Changing a minibinder against bacterioferritin, step by step

The surface this binder covers lies along two helices and a neighbouring loop of Brocadia bacterioferritin, where nonpolar and aromatic side chains mix with charged ones.

The target sequence is: MGKINEKIYKVLCEIYAAEIGAVGIYMDQHTKCADMGYQKLADMLKTDAVDEMKHAEMLAERILMLGATVKYQKHLLPEEKQCDIVAMLKLNINIEIEAIERLNSGITLCFDEKDHGSRMLLEEILKSEEKHLSELQTKVNHIEKFGNQYMVGHLI

The starting design, a helical minibinder of 66 residues, is: SDREFYRVFAKSVRAVMEHQPDDEIVALIVRLRKLASKGSEEQKEIVKWLMKHVGNENVKRRVLAN

Predicted complex (target, then binder):
């Protein structure tokens, strides 16, 4: 096996594990929201989960290109245990903020280690996560401004 | 149905990430594949995605044997 930069490998695997964890959480939320009749919100959550799947695949392929295989890591994400839509969206906002922080740290590491291929990949993922965060913040802001009646008109 | 497929999918991903017993992971993925066989091409692609991303070779081998 070729010698991948250990710092890069560790960071890419950590981001990969977080992406896989997000897939599980967002798909679970998708099924819960669909059961509750919030189909528009359920569709958004499925779209976000598919984006996380694409990110995970990109990371795994990059790790293979660098001469290693992804090392499976446990990534604990908090779960919303109640059917409170606002709490769920705020949980997702925190997931995206932590992902963005992780990606920014990884981008700096990739630059410092002169792995610009990995840096460019992480920058692409960062743009996707910033879009997710913006959409989530907008929905929470609208619910807080217009109350739960907004949820019926715009999330069902 | 689509709901059952996505519930099993979410459980399968979490089981892989949470280091559940291999038997439980295998059962979930085999069920997911069975549900996808009656489903859309999107659902079949999702199963292929999960199989590529299962890091446990014992689970991967056992699913393929079924």
């Amino acid at each position: 096996m070729g010698k991948i930069n250990e710092k890069i490998y560790k960071v890419l695997c950590e981001i990969y594990a977080a992406e896989i964890g997000a897939v599980g959480i967002y798909m679970d939320q998708h099924t819960k929201c669909a059961d509750m009749g919030y189909q528009k919100l359920a569709d958004m959550l499925k779209t976000d989960a598919v984006d996380e799947m694409k990110h995970a695949e990109m990371l795994a392929e990059r790790i293979l290109m660098l001469g290693a295989t992804v090392k499976y890591q446990k990534h604990l994400l908090p779960e919303e245990k109640q059917c409170d839509i606002v709490a769920m969206l705020k949980l997702n906002i925190n997931i995206e903020i932590e992902a963005i922080e992780r990606l920014n740290s990884g981008i700096t590491l990739c630059f410092d280690e002169k792995d610009h291929g990995s840096r460019m990949l992480l920058e692409e993922i960062l743009k996707s996560e910033e879009k997710h965060l913006s959409e989530l913040q907008t929905k929470v802001n609208h619910i807080e401004k217009f109350g739960n009646q907004y949820m019926v008109g715009h999330l069902i | 149905s689509d709901r059952e497929f996505y519930r099993v999918f979410a459980k399968s991903v979490r089981a892989v990430m949470e280091h559940q017993p291999d038997d439980e992971i295998v059962a979930l993925i085999v069920r997911l594949r069975k549900l996808a066989s009656k489903g859309s091409e999107e659902q079949k692609e999702i199963v292929k995605w999960l199989m590529k991303h299962v890091g446990n070779e014992n689970v991967k081998r056992r699913v393929l044997a079924n």

Every structure and every shift in binding here comes from a computational model's view of the interface, and none is measured. Each step makes one change to the running best, which at first is the starting design.

Problem: What does V16A do in the binder's first helix?

Solution: Predicted binding is greatly reduced. Valine rests against target Y72 and hydrogen bonds to it through the backbone, whereas the alanine variant cannot be placed reliably. A lone methyl group may be too little at this position.

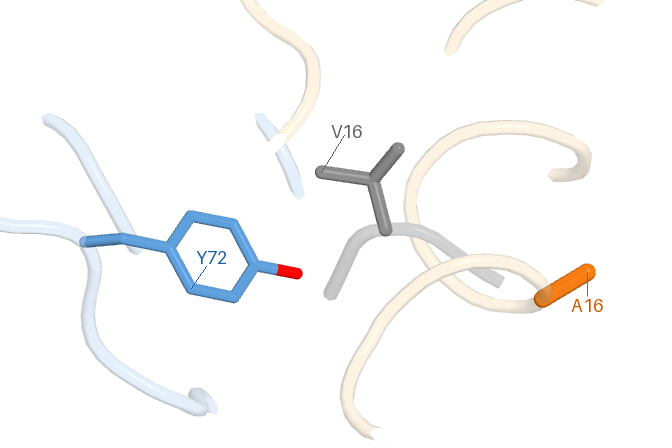
V16A laid onto the earlier pose near target Y72, with the old side chain gray, the new one orange and target residues blue. Dashes in these pictures mark polar contacts in a single prediction; the discussion ignores those that don't recur across predictions.

Problem: How does Y6H fare, earlier in that helix?

Solution: It is predicted to bind far worse. Tyrosine lies across target M27, H30 and K46, and with histidine no dependable pose emerges. The smaller, more polar ring probably covers this patch poorly.

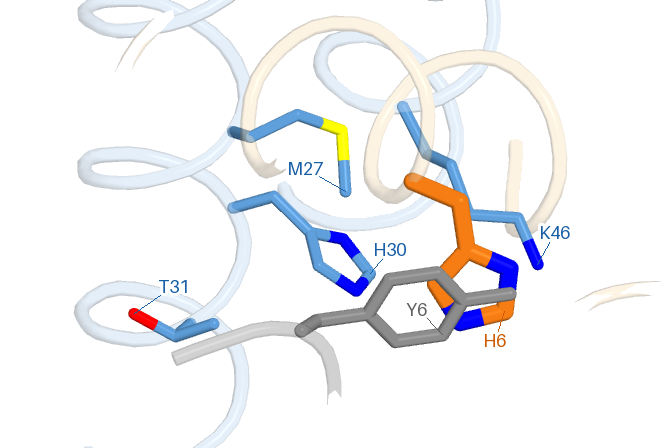
Y6H laid onto the earlier pose, with target M27, H30, T31 and K46.

Problem: What follows from V8I, also in the first helix?

Solution: Predicted binding is improved, and V8I joins the running best. Neither side chain touches the target steadily, and binder R14 loses its salt bridge to target D28, so the contacts do not explain the gain.

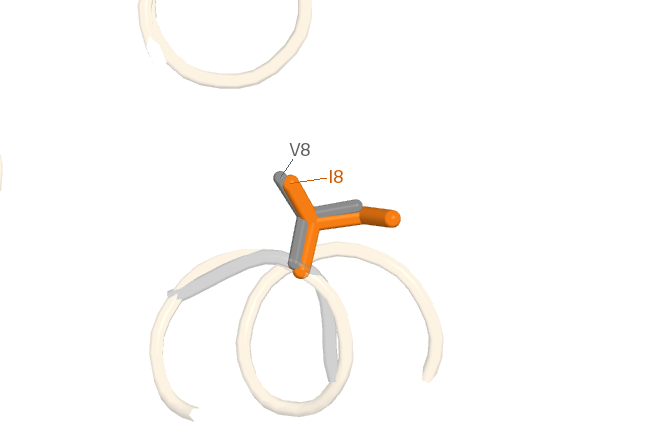
V8I, with no target residue near enough to be drawn.

Problem: What happens with H53D in the third helix?

Solution: Predicted affinity is much lower. Histidine hydrogen bonds to target Y16 and sits against Y16 and I20, while aspartate only grazes target Y16, E57 and A60. Losing the ring and putting a negative charge near a glutamate may both contribute.

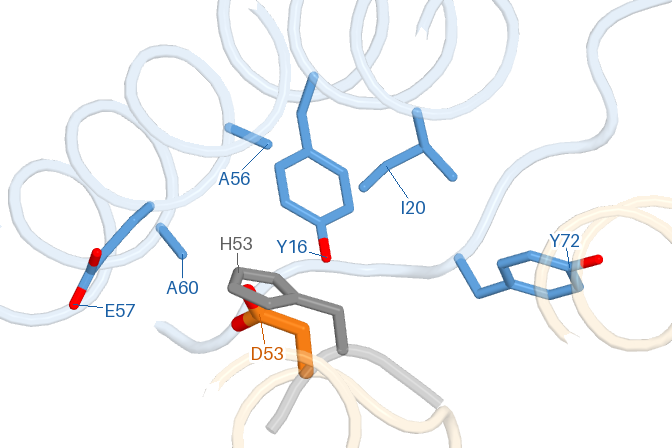
H53D among target Y16, I20, E57 and A60.

Problem: How does the first helix respond to A10T?

Solution: The variant underperforms badly in silico. Alanine fits against target M27 and D28. Threonine keeps D28 and hydrogen bonds to its backbone, but loses M27. Although binder V16, H53 and V54 gain contacts with target Y72, the branched side chain seems too bulky for this close approach.

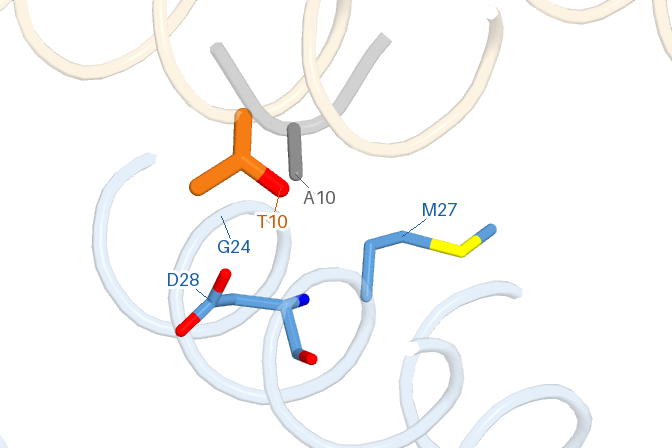
A10T beside target G24, M27 and D28.

Problem: What about V13A, one turn further along?

Solution: This change is expected to reduce affinity sharply. Valine meets target I20 and G24, and the alanine variant has no trustworthy placement. Because glycine has no side chain, it likely leaves a hollow that valine fills and alanine cannot.

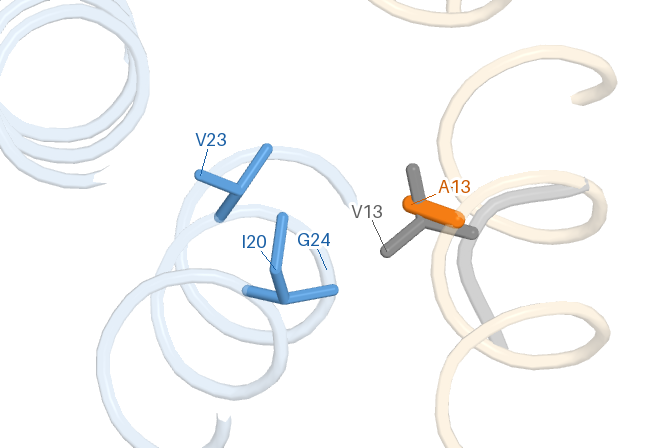
V13A with target I20, V23 and G24.

Problem: Where does R7H, in the same helix, leave the design?

Solution: Predicted binding falls a long way. Arginine forms a salt bridge with target D35, whereas histidine, shorter and mostly neutral, just brushes target T31. New hydrogen bonds from binder Y6 to target K46 and from binder H53 to target E57 apparently fail to compensate.

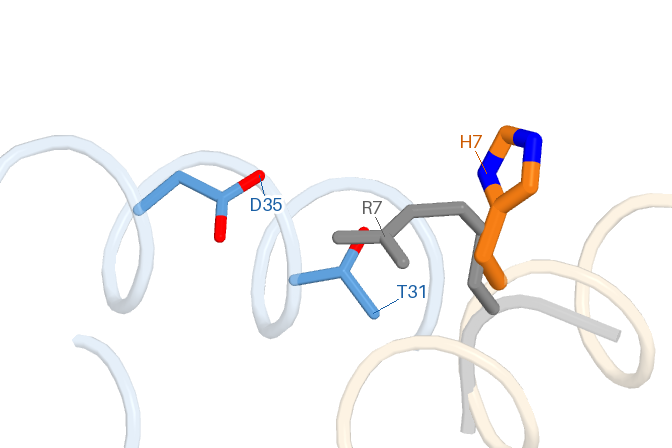
R7H near target T31 and D35.

Problem: What is the effect of I46T in the third helix?

Solution: The design is predicted to bind much worse. Isoleucine leans on target M53, and with threonine the pose becomes uncertain. A small polar group is plausibly a poor partner for methionine's greasy side chain.

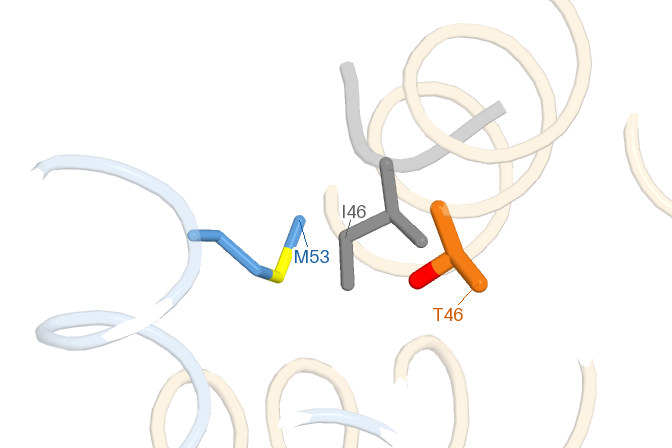
I46T laid onto the earlier pose beside target M53.

Problem: How does V16I fare in the first helix?

Solution: Predicted affinity is higher, and the running best becomes V8I+V16I. With V8I alone, valine 16 has no steady target contact. Isoleucine restores both the packing and the backbone hydrogen bond with target Y72, perhaps through the reach of its extra carbon. Binder H19 and N56 also settle against that tyrosine, although binder F9 loses target M53.

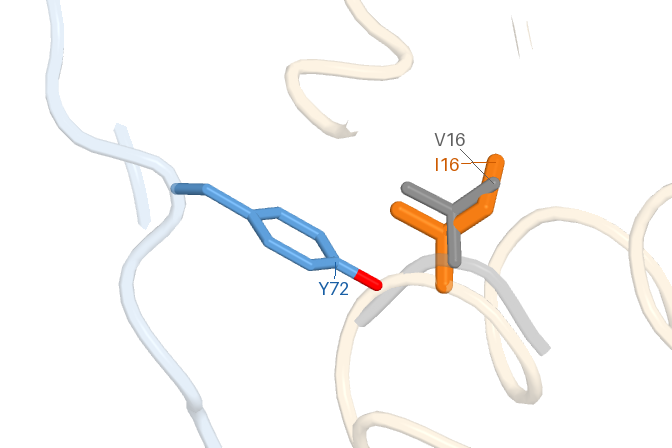
V16I next to target Y72.

Problem: What does A10E do by adding a charge to the first helix?

Solution: Predicted binding is reduced. The binder adopts another pose, with glutamate against target M53 and E57 instead of alanine's partners, M27 and D28. The original spot probably lacks room, and the acidic target D28 may repel it.

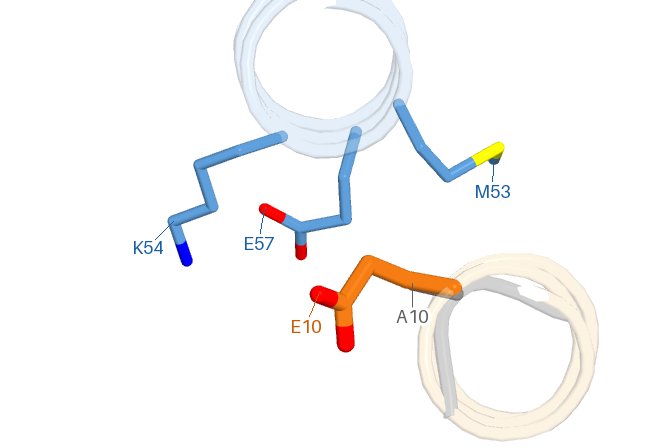
A10E with target M53, K54 and E57, the old binder laid onto the new pose.

Problem: And what of a ring there, A10H?

Solution: Predicted affinity is far lower. The pose differs here too: histidine leaves target M27 and D28 for Y16, M53 and E57, hydrogen bonding to the tyrosine. Threonine, glutamate and histidine are all larger than alanine, which suggests that size is their shared problem.

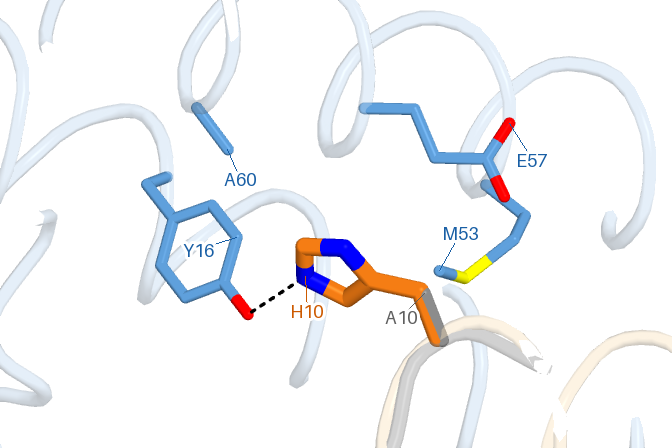
A10H with target Y16, M53 and E57, the old binder laid onto the new pose.

Problem: What comes of R3H, near the start of the first helix?

Solution: It underperforms by a wide margin in silico. Arginine lies against target A34 and D35 and forms a salt bridge with the latter. Histidine touches target T31 and D35 but offers a hydrogen bond in place of the charge pair, probably a poor exchange. Binder N56 also loses target Y72.

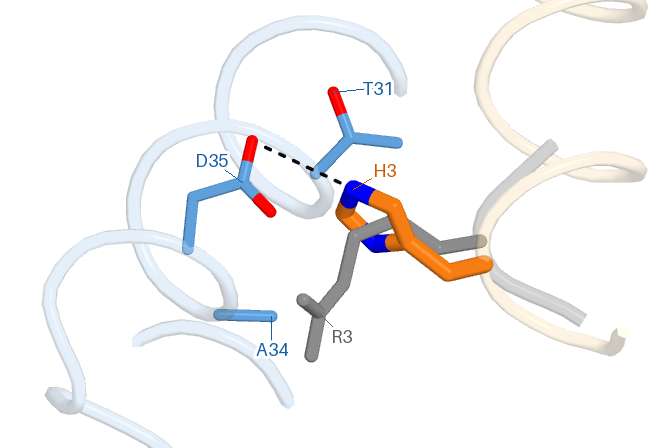
R3H with target T31, A34 and D35.

Problem: How does I25M in the second helix compare?

Solution: Predicted binding is essentially unchanged, and the running best keeps isoleucine. Both side chains only skim target Y72, so this position seems to add little to the interface.

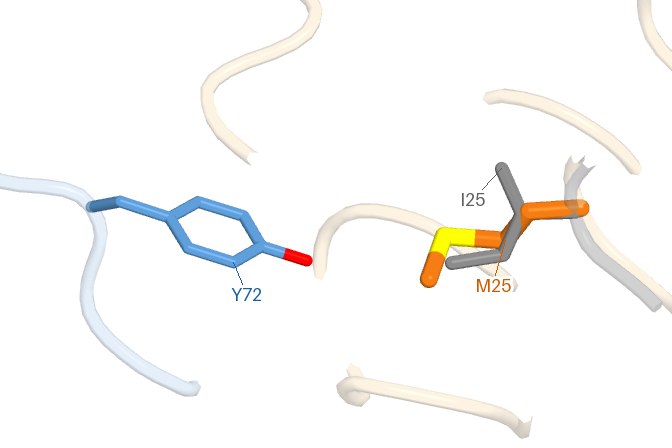
I25M near target Y72.

Problem: What does V54P do in the loop after the third helix?

Solution: It is expected to reduce affinity greatly. Valine makes glancing contact with target Y72, and proline does so with target Y16, I20 and Y72. Binder F9 regains target M53, but binder H53 loses target I20. Proline's constrained backbone may be displacing that neighbouring histidine.

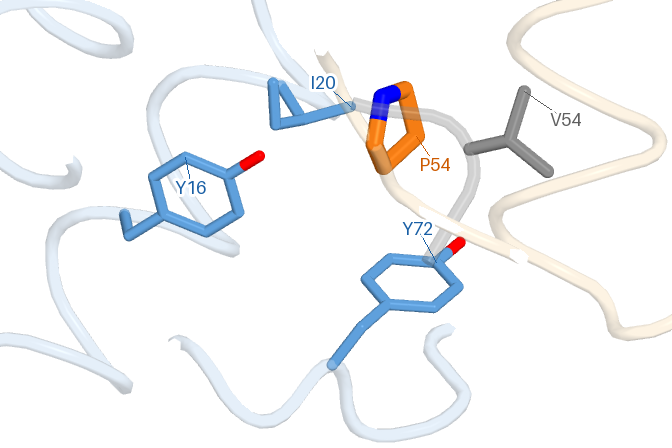
V54P with target Y16, I20 and Y72.

Problem: What is the result of R14N in the first helix?

Solution: The variant is predicted to bind worse. In the running best, arginine lies on target L77 and hydrogen bonds to the backbone of L77 and P78. Asparagine touches target G24 instead, and binder M17, E18 and H19 lose contacts with target H75, L76 and K74, respectively. The long side chain may help hold this whole loop against the binder.

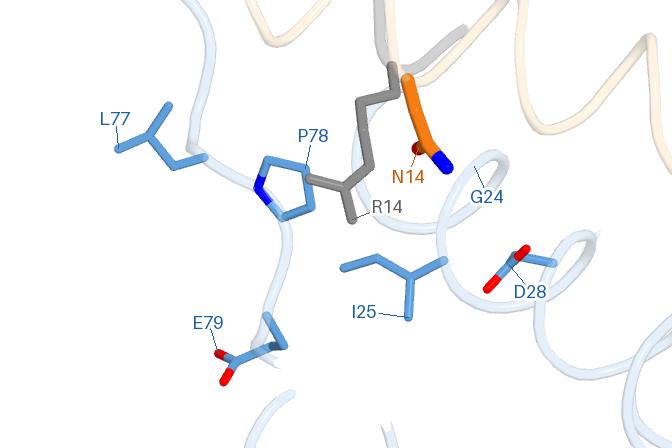
R14N with target G24, D28, L77 and P78.

Problem: How does N56E fare in the binder loop beyond the third helix?

Solution: Predicted affinity is lower. Asparagine rests on target Y72, while glutamate finds no lasting partner. Hydrogen bonds from binder R14 to target L77 and P78, and from binder I16 to target Y72, also disappear, suggesting that these loop contacts depend on one another.

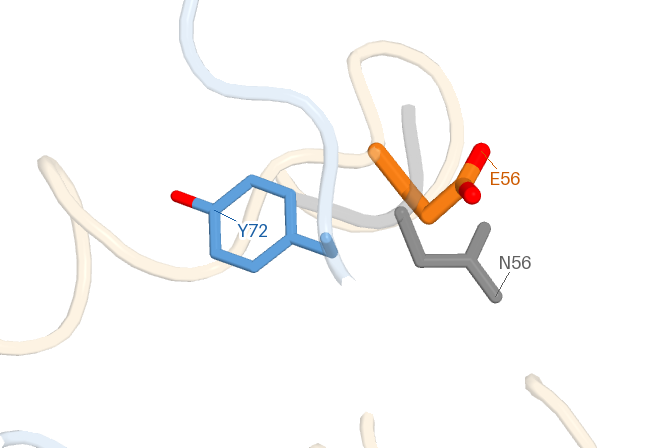
N56E beside target Y72.

Problem: What does Y6H do now that the binder carries V8I+V16I?

Solution: Predicted binding is again greatly reduced. Tyrosine's contacts with target M27, H30 and K46 give way to a different pose, with histidine on target A60 and V70. The tyrosine appears to help set the binder's position in both backgrounds.

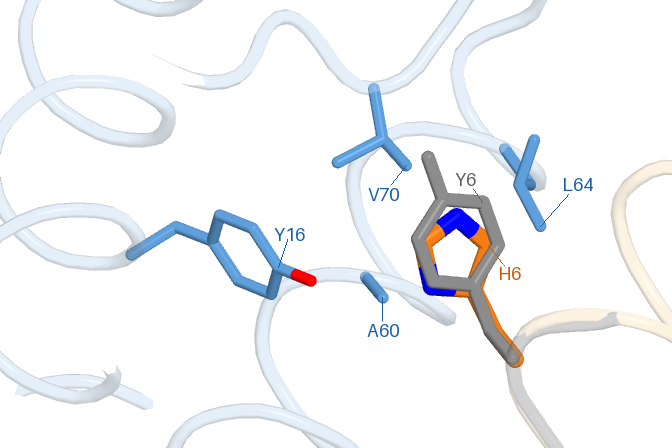
Y6H with target A60 and V70, the old binder laid onto the new pose.

Problem: What happens with W49V in the third helix?

Solution: Predicted affinity drops steeply. Tryptophan spans target I20, V23 and M53 and hydrogen bonds to the methionine's backbone. Valine, in an altered pose, scarcely reaches target I20 and Y72. It lacks both the broad ring and its hydrogen bond donor, which likely explains the loss.

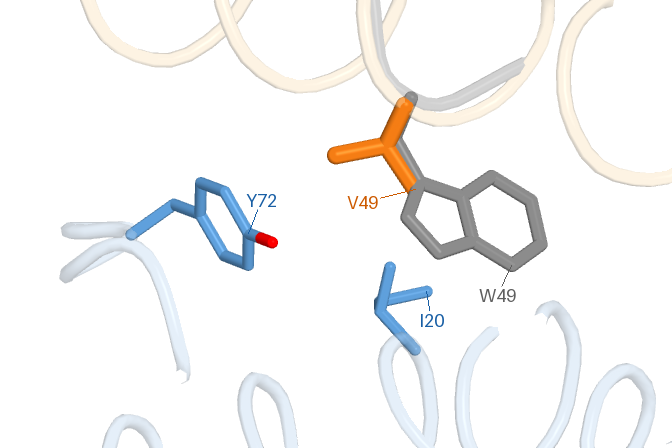
W49V with target I20 and Y72, the old binder laid onto the new pose.

Problem: How does I16F compare, bringing an aromatic ring to the first helix?

Solution: It is predicted to bind far worse. Phenylalanine loses isoleucine's packing and backbone hydrogen bond with target Y72 and makes no steady contact of its own. The pose shifts, with binder R3 no longer lying against target A34 and D35, nor binder Y6 against target H30. With alanine also disfavored, the position seems to need an intermediate size.

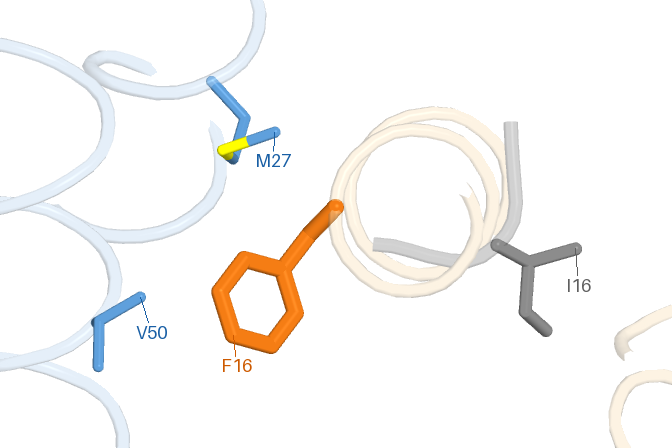
I16F with target M27 and V50, the old binder laid onto the new pose.

The best design overall is V8I+V16I, which is predicted to bind far better than the start and has a confidently modelled interface.

Its sequence is: SDREFYRIFAKSVRAIMEHQPDDEIVALIVRLRKLASKGSEEQKEIVKWLMKHVGNENVKRRVLAN

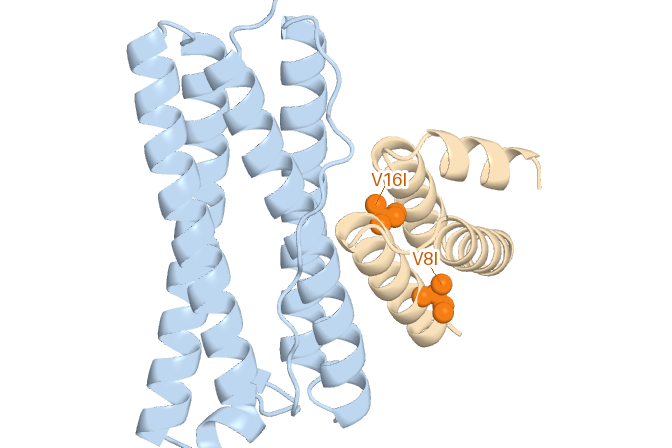
The final complex, with the target pale blue, the binder pale orange and the side chains changed by V8I+V16I as orange spheres.

Against this target, the predictions favor a first helix closely matched to the surface. That means arginines at binder positions 3 and 7 near target D35, tyrosine at 6 over target M27 and H30, a small alanine at 10, and valine at 13 over target I20 and G24. Isoleucine is preferred at 8, for reasons the contacts do not reveal. In the third helix, they favor binder I46 and W49 on the nonpolar patch around target M53, and binder H53 against target Y16 and I20. Along the target loop, they favor isoleucine at binder position 16 and asparagine at 56 beside target Y72, with a long arginine at 14 reaching the loop's backbone.

The predictions argue against enlarging binder position 10, shrinking the nonpolar and aromatic anchors, shortening the arginines, and placing phenylalanine at 16, proline at 54 or an acid at 53 or 56.